Mutating a minibinder against a maltose acetyltransferase domain

A tryptophan stood out among the mostly small residues of a strand near the C-terminus of the target, a maltose acetyltransferase domain-containing protein from Actinomycetes. This strand was the site for a 65-residue minibinder. All structures and outcomes here came from comparing computed models of the interface, and none was measured.

Target sequence: MPDERTMRERMLAGDLYLADDPQIGADSRRALGLAHRINHTDPTDSATLRELFTELLGHYGDGAEIRPPFQCDYGYQTSFGARSFANFGLVVLDVATVTIGKDVQIGPGVQLLTATHPLEPGPRRDKWEAAEPITIATTSGWVAGSSSAPA

Starting binder: MELYRYTQTLIYVEGKHRSRAQAINTAKDRDGRTVRVVLRAIVRDYAEAERLAEEAVRRLAEALQ

The predicted pose of the binder on its target:
């Protein structure tokens, strides 16, 4: 049976898809517009930034903070967990899901790139693409270290 | 023996054929210096990624004084 899924449905399932699809293009333009608004908002206006990130991202947890500038492909495939922080310049190419858990600290200039381009002649010639989901989780704990003595 | 607070960040990338994991463990030593252990591996699944993270904790313990 032929695959009857839309290109968006194929992308969301992690299968090969054609990125020049009009629905995917509209999703990208939506994300570009929201990111533009974020990046031109007074960075001390925490309430407005929270509203914009909540609209853009699939999940934006309580106490989360992302310092602009920020860029992404779609936004809705990105979850940013509670109390997590990302410093300046985060880029999230969420062609596949990007799941950032609770209490994660992300340094400046980090790029989370799920998108891959086929390098093989067949899928690349036909512009097929695929992507790999990313999960980032943080935990805390205690470890015993060795004691030191003066030399 | 001293106890040190650490944080661990586990990054897991799920691939069609192979997955990748990176465990980043960070603590402050007794002098306030940051000690960081980073392990990376190709893994079969998330369970193997979690085992990589456990190994990173062990190596962090060895690096702390």
């Amino acid at each position: 049976m032929p695959d009857e899924r839309t290109m968006r449905e194929r992308m969301l399932a992690g299968d090969l898809y054609l990125a020049d699809d009009p629905q995917i293009g509209a999703d990208s333009r939506r994300a570009l517009g929201l990111a533009h608004r974020i990046n031109h908002t007074d960075p001390t206006d925490s309430a407005t930034l929270r509203e914009l990130f909540t609209e853009l991202l699939g999940h934006y947890g309580d106490g989360a903070e992302i310092r602009p500038p920020f860029q992404c492909d779609y936004g809705y495939q990105t979850s940013f967990g509670a109390r997590s922080f990302a410093n300046f310049g985060l880029v999230v190419l969420d062609v596949a899901t990007v799941t950032i858990g609770k209490d994660v600290q992300i340094g400046p200039g980090v790029q989370l790139l799920t998108a891959t381009h086929p390098l093989e002649p067949g899928p690349r010639r036909d512009k097929w693409e695929a992507a790999e989901p990313i999960t980032i989780a943080t935990t805390s704990g205690w470890v015993a270290g060795s004691s030191s003595a003066p030399a | 023996m001293e106890l040190y607070r650490y944080t661990q960040t586990l990054i897991y990338v799920e691939g069609k054929h192979r997955s990748r994991a990176q465990a980043i463990n960070t603590a402050k030593d007794r002098d306030g210096r940051t000690v960081r252990v980073v392990l990376r591996a190709i893994v079969r699944d998330y369970a193997e990624a979690e085992r990589l993270a456990e190994e990173a904790v062990r190596r962090l313990a060895e690096a702390l004084q």

The binder's first strand ran antiparallel to the target, with backbone hydrogen bonds stretching from binder Glu2 and target Gly145 to binder Glu14 and target Pro133. Binder Arg5 and Tyr6 lay against the target's tryptophan, Trp142. Each trial mutated the current lead, the best design up to that point. Residues numbered above 65 always belong to the target.

The first trial changed tyrosine 6 to isoleucine and tyrosine 46 to aspartate. Tyr6 had covered target Gly141, Trp142 and Val143, while Tyr46, in the helix, grazed Ala137. Relative to the starting design, predicted binding deteriorated sharply. The variant could not be placed reliably. Losing the broad ring at position 6 was a plausible cause, although the aspartate could have contributed.

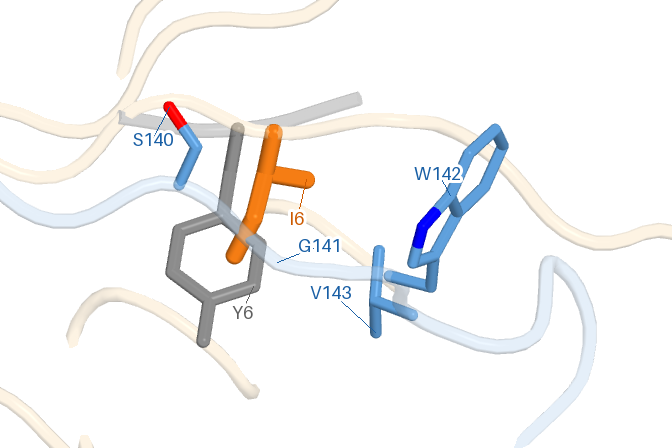
Tyrosine 6 to isoleucine beside target Ser140 to Val143, with the old side chain gray, the new one orange and target residues blue. In every panel, a dashed line is a polar contact in that particular model; the text goes by what most predictions agree on, which may be fewer bonds.

The second trial changed glutamine 8 to asparagine and leucine 10 to glycine, whose backbones had paired with target Thr139 and Ala137. The computed change in binding was a large decrease. No dependable arrangement emerged. Asparagine and glycine both favor strands less than the residues they replaced, so the pairing may have loosened.

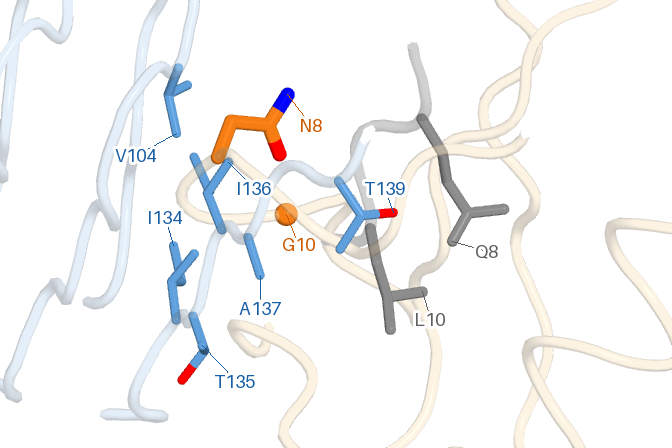
Glutamine 8 to asparagine and leucine 10 to glycine, overlaid on the earlier pose near target Ala137 and Thr139.

Next came arginine 30 to lysine and valine 57 to alanine, at positions that had only brushed target Ser147 and Val143. The variant was dropped, being predicted to bind worse. Its placement was uncertain, and such faint original contacts did not explain the loss.

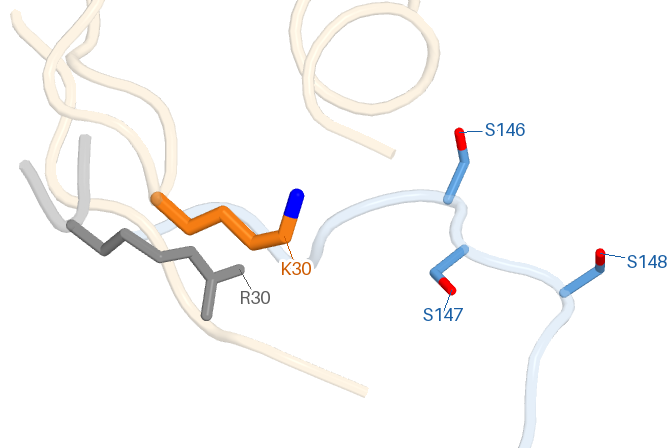
Arginine 30 to lysine near target Ser146, Ser147 and Ser148.

The fourth trial changed threonine 9 to serine and isoleucine 11 to glutamine. Thr9 had hydrogen-bonded to target Thr138, and Ile11 had rested on Ile136. This binder was expected to bind more weakly than the current lead. The model gave it no trustworthy position. Both mutations removed beta-branched side chains, which fork next to the backbone and favor an extended shape, so the strand may have become less stable.

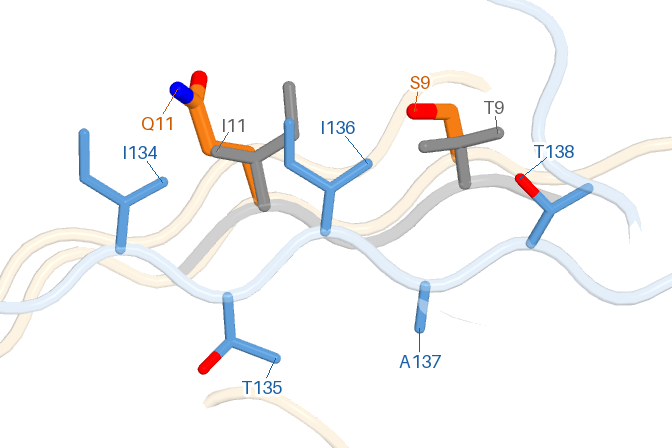
Threonine 9 to serine and isoleucine 11 to glutamine opposite target Ile134 to Thr138.

The fifth trial changed only tyrosine 46 to methionine, replacing the ring that grazed target Ala137. The mutation strengthened the modelled association and was carried forward. Met46 made just a glancing contact with Thr135, but binder Lys16 gained a hydrogen bond to the backbone of target Gly14. The flexible side chain may have let the binder settle differently, an indirect benefit.

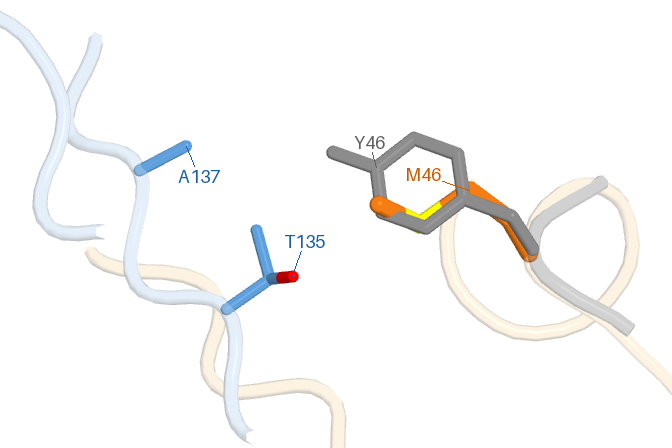
Tyrosine 46 to methionine near target Thr135 and Ala137.

The sixth trial changed arginine 5 to glutamate and glutamine 8 to valine. Arg5 had lain against target Trp142, and Gln8 had paired with Thr139. Predicted binding improved, and both mutations joined the current lead. Glu5 still met Trp142, while Val8 kept the backbone bond and also nestled against Thr139. Binder Tyr6 now reached target Ser140, to which Thr7 formed a hydrogen bond. Valine's preference for strands may have helped, but neither mutation was tested alone.

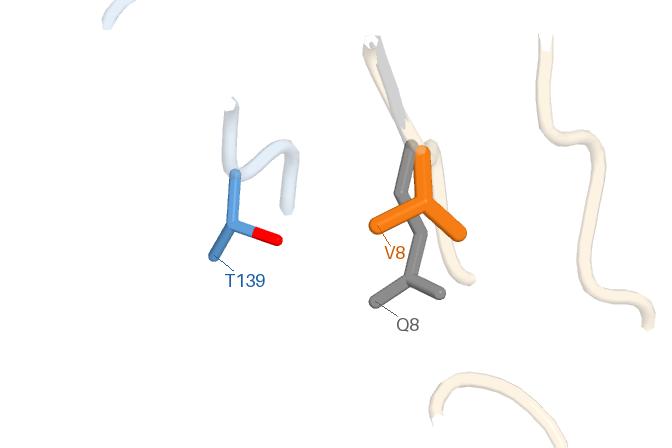
Glutamine 8 to valine beside target Thr139.

The seventh trial changed threonine 9 to leucine and alanine 61 to arginine. Thr9 had bonded to target Thr138, and Ala61 had sat against Val143. The computed effect on binding was a steep decrease. Leu9 gave up the hydrogen bond and leaned on Ile136, which binder Ile11 ceased to cover. Arg61 stayed against Val143, and new backbone bonds from Met1 to Ser147 and Val8 to Thr138 did not compensate. Either larger side chain may have crowded the interface.

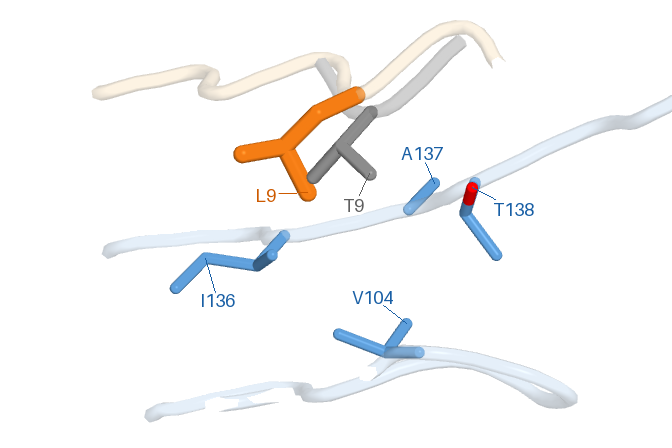
Threonine 9 to leucine among target Val104, Ile136, Ala137 and Thr138.

Glutamine 65 to lysine altered the binder's terminal residue, which had skimmed target Ser146. This variant was set aside as a poorer predicted binder. Lys65 touched Ser146 just as lightly, so the contacts offered no explanation.

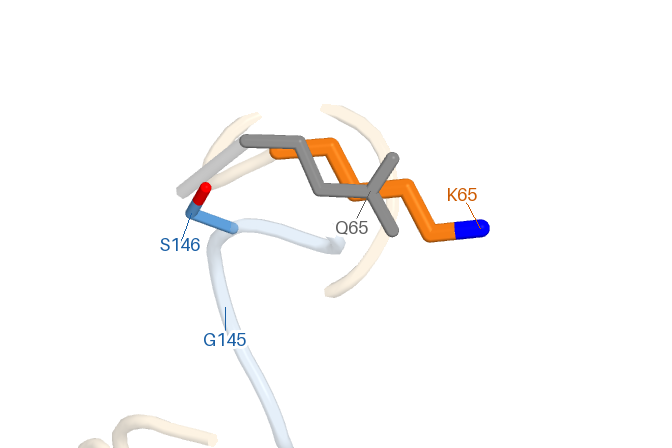
Glutamine 65 to lysine near target Gly145 and Ser146.

The ninth trial changed asparagine 25 to alanine and alanine 61 to glycine. Asn25, in the second strand, had no lasting target contact, whereas Ala61 met Val143. This binder was predicted to bind far more strongly than the current lead and replaced it. Gly61 formed a backbone hydrogen bond with target Ser146, and binder Val57 settled onto Val143, although Thr7 lost its bond to Ser140. Removing a methyl group may have let the helix end approach the target. Ala25 made no persistent contact, but could have helped through the binder's fold.

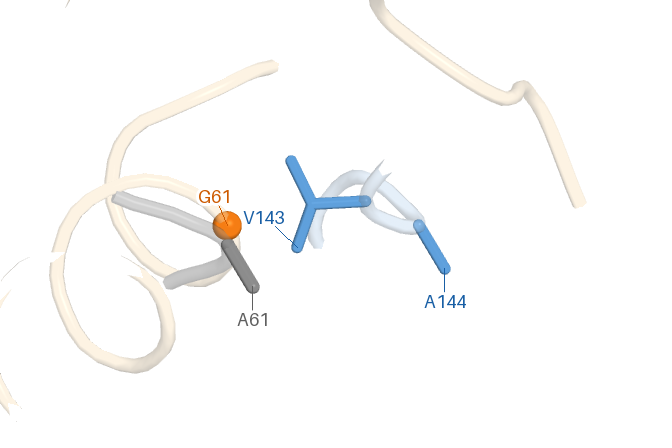
Alanine 61 to glycine near target Val143 and Ala144.

The tenth trial changed leucine 10 to lysine, where the backbone paired with target Ala137. The mutation weakened the modelled association. The pairing survived, Met46 pressed against Thr135, and Glu62 gained a backbone bond to Ser146. No lost contact accounted for the result, but a charged side chain may have suited the neighborhood of nonpolar Ala137 less well than leucine.

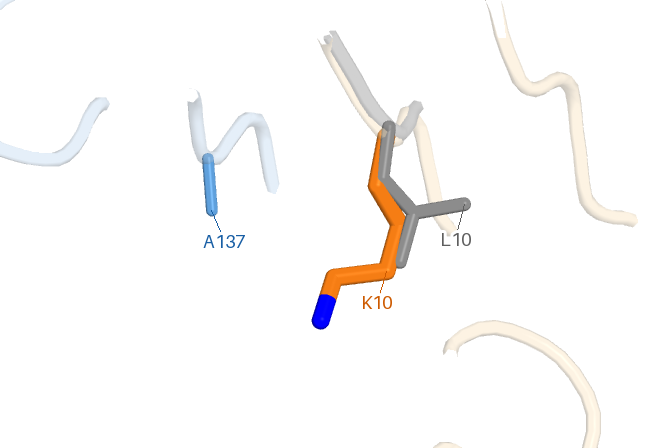
Leucine 10 to lysine beside target Ala137.

Methionine 1 to tryptophan replaced a loop residue that lay on target Ala144. Relative to the current lead, predicted binding remained about the same, and methionine was retained. Trp1 only skimmed Ala144, Gly145 and Ser147, suggesting that the large ring found nowhere to bury itself.

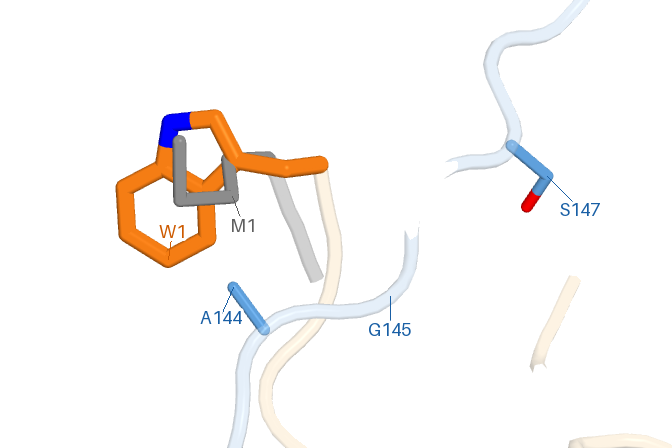
Methionine 1 to tryptophan near target Ala144, Gly145 and Ser147.

The twelfth trial changed tyrosine 6 to glutamine and tyrosine 12 to serine. Tyr6 had spanned target Ser140 to Val143, and Tyr12 had both paired with and covered Thr135. Computed binding showed a large decrease. The complex could not be modelled with confidence. Removing both rings probably stripped away surface that supported the strand pairing.

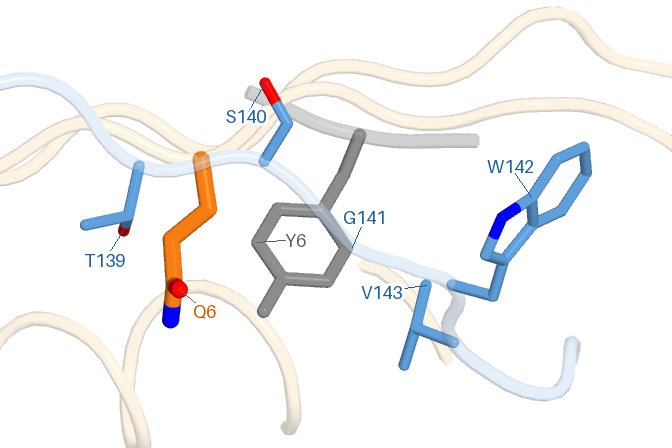
Tyrosine 6 to glutamine, overlaid on the earlier pose beside target Thr139 to Val143.

Tyrosine 6 to serine then altered the residue spanning Ser140 to Val143 by itself. The variant was predicted to bind worse and was discarded. Ser6 kept the backbone bond to Gly141 but lost the ring's packing, and a new contact between Thr7 and Ser140 did not make up for it. This was the clearest sign that the side chain mattered in addition to the backbone.

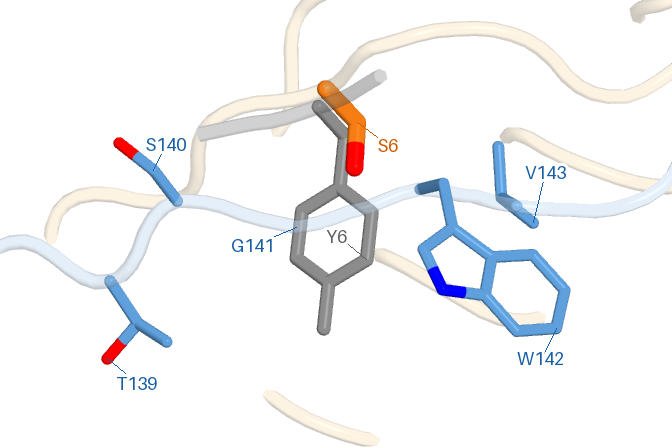
Tyrosine 6 to serine beside target Thr139 to Val143.

The fourteenth trial changed glutamate 5 to proline and valine 8 to arginine. Glu5 had rested on target Trp142, and Val8 had paired with Thr139. This binder was expected to bind much more weakly than the current lead. Both contacts persisted, and Arg8 even added a hydrogen bond to Thr139, so the cause was not evident from contacts. Proline may have strained the strand, or valine's shape may have been missed.

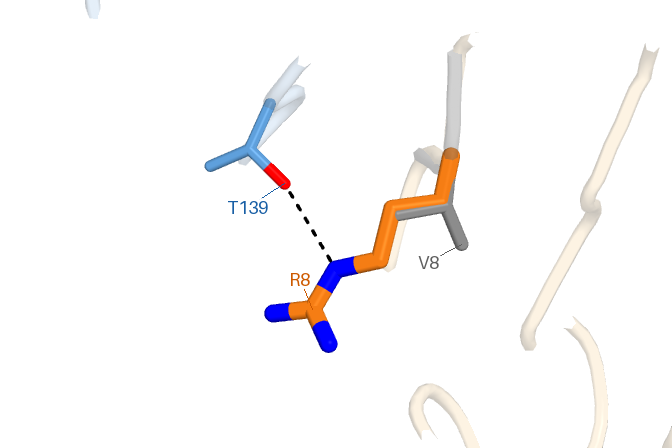
Valine 8 to arginine beside target Thr139.

The fifteenth trial changed tyrosine 6 to aspartate and leucine 64 to phenylalanine. Tyr6 had covered the patch around target Gly141, and the Leu64 backbone had bonded to Ser146. Together they greatly weakened the predicted association. No reliable bound structure resulted. The loss matched the other replacements of Tyr6, though a role for Phe64 could not be excluded.

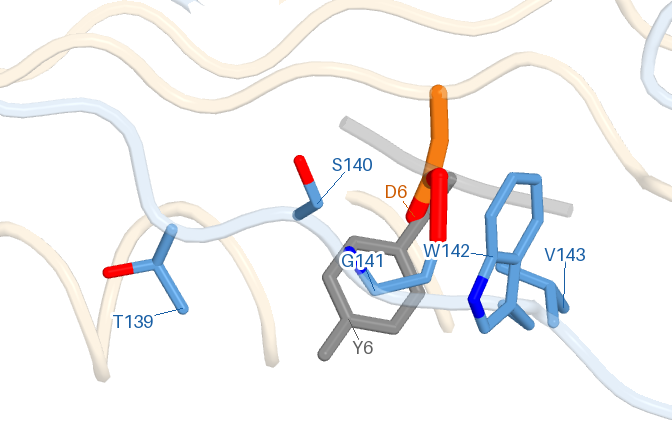
Tyrosine 6 to aspartate beside target Thr139 to Val143.

Valine 8 to methionine and leucine 10 to phenylalanine followed, at the positions paired with target Thr139 and Ala137. Modelled binding deteriorated greatly. Both backbone bonds remained, and Phe10 and Met46 gained packing against Ala137 and Thr135, respectively. These contacts did not explain the decline, which might have reflected lost beta-branching at position 8 or excess bulk at position 10.

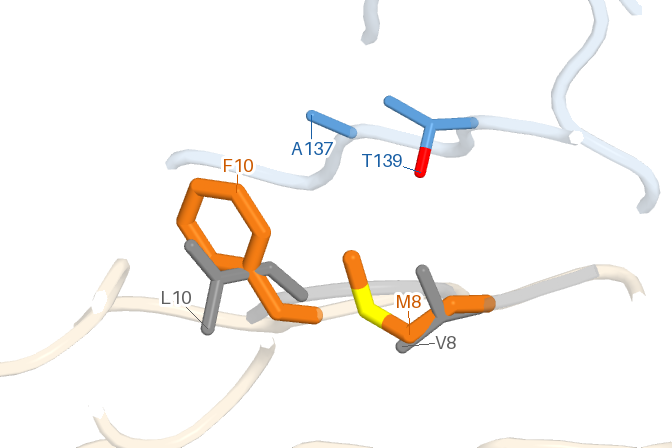
Leucine 10 to phenylalanine and valine 8 to methionine opposite target Ala137 and Thr139.

The seventeenth trial changed leucine 10 to tryptophan and leucine 64 to tyrosine, whose backbones had bonded to target Ala137 and Ser146. The predicted change in binding was a decrease. Both bonds held, Trp10 spread over Thr135 and Ala137, and Tyr64 lay on Gly145 with further bonding to Ser146. Thr7 bonded to Ser140 and Met46 met Thr135, but Gly61 lost its bond to Ser146. The added bulk may have shifted the helix end.

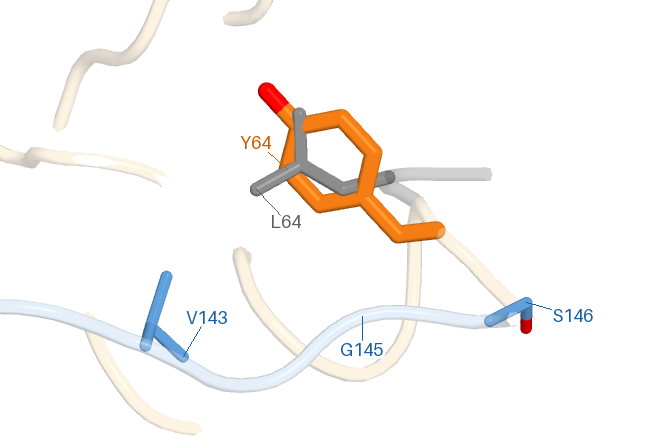
Leucine 64 to tyrosine near target Val143, Gly145 and Ser146.

The eighteenth trial changed threonine 7 to asparagine and valine 8 to glutamate. Thr7 had lightly touched target Thr138 to Ser140, and Val8 had paired with Thr139. The variant was dropped, with far worse predicted binding. Asn7 grazed Thr139 and Ser140, while Glu8 kept the pairing and added a hydrogen bond to Thr139. Losing adjacent beta-branched residues plausibly cost more than that bond supplied.

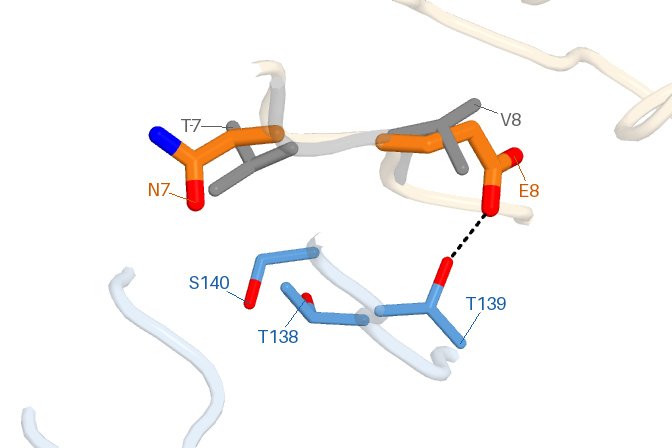
Valine 8 to glutamate and threonine 7 to asparagine opposite target Thr138, Thr139 and Ser140.

The nineteenth trial changed leucine 3 to methionine, at a position resting on target Ala144. This binder was predicted to bind about as strongly as the current lead, which was kept. Met3 reached Trp142 and Val143 as well as Ala144, but the cost of ordering a more flexible side chain may have offset the wider contact.

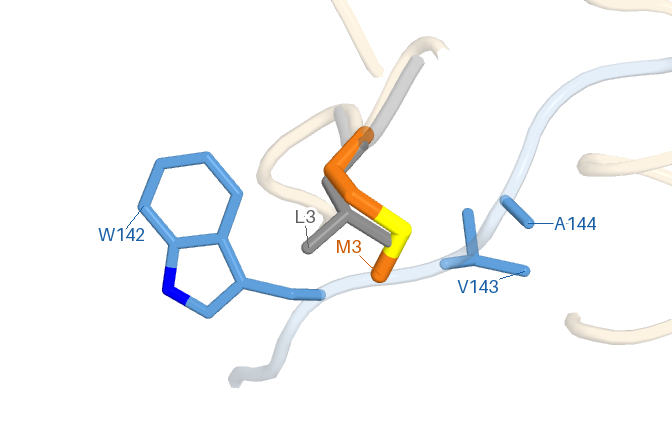
Leucine 3 to methionine beside target Trp142, Val143 and Ala144.

The best design overall came from the ninth trial. It carried arginine 5 to glutamate, glutamine 8 to valine, asparagine 25 to alanine, tyrosine 46 to methionine and alanine 61 to glycine. Its interface was modelled confidently, and its predicted binding was far better than at the start.

Final binder: MELYEYTVTLIYVEGKHRSRAQAIATAKDRDGRTVRVVLRAIVRDMAEAERLAEEAVRRLGEALQ

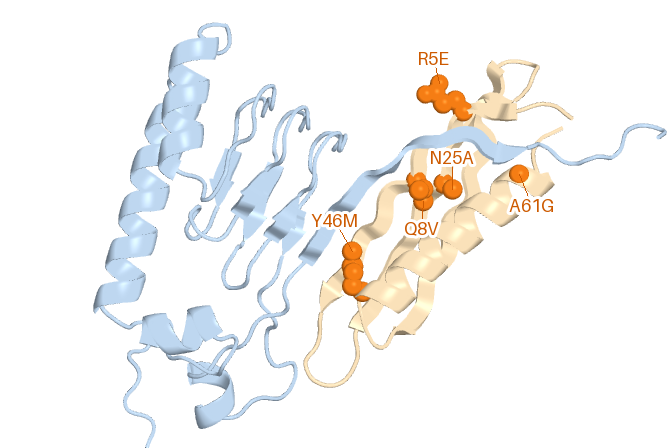
The final complex, with the target pale blue, the binder pale orange and side chains that differ from the start as orange spheres.

The predictions favored a binder that offered this target a well-formed partner strand, paired through the backbone at even positions from 2 to 14. They preferred tyrosine at position 6, over target Ser140 to Val143, and leucine at position 10. Beta-branched Val8, Thr9 and Ile11 also appeared suitable, although that evidence came from paired mutations. At one end, binder Lys16 and Arg20 formed salt bridges with target Asp15 and Glu132, which no trial tested. At the other, Val57 met target Val143, while the backbones of Gly61 and Leu64 held Ser146. Methionine was favored at position 46, glutamine over lysine at 65, and probably a very small residue at 61, whereas positions 1 and 3 tolerated the hydrophobic replacements tried.

The predictions argued against removing the ring at position 6, putting glycine or proline in the pairing strand, and placing lysine or large aromatics at position 10. Extra contacts alone were a poor guide, since several variants gained them while their predicted binding fell.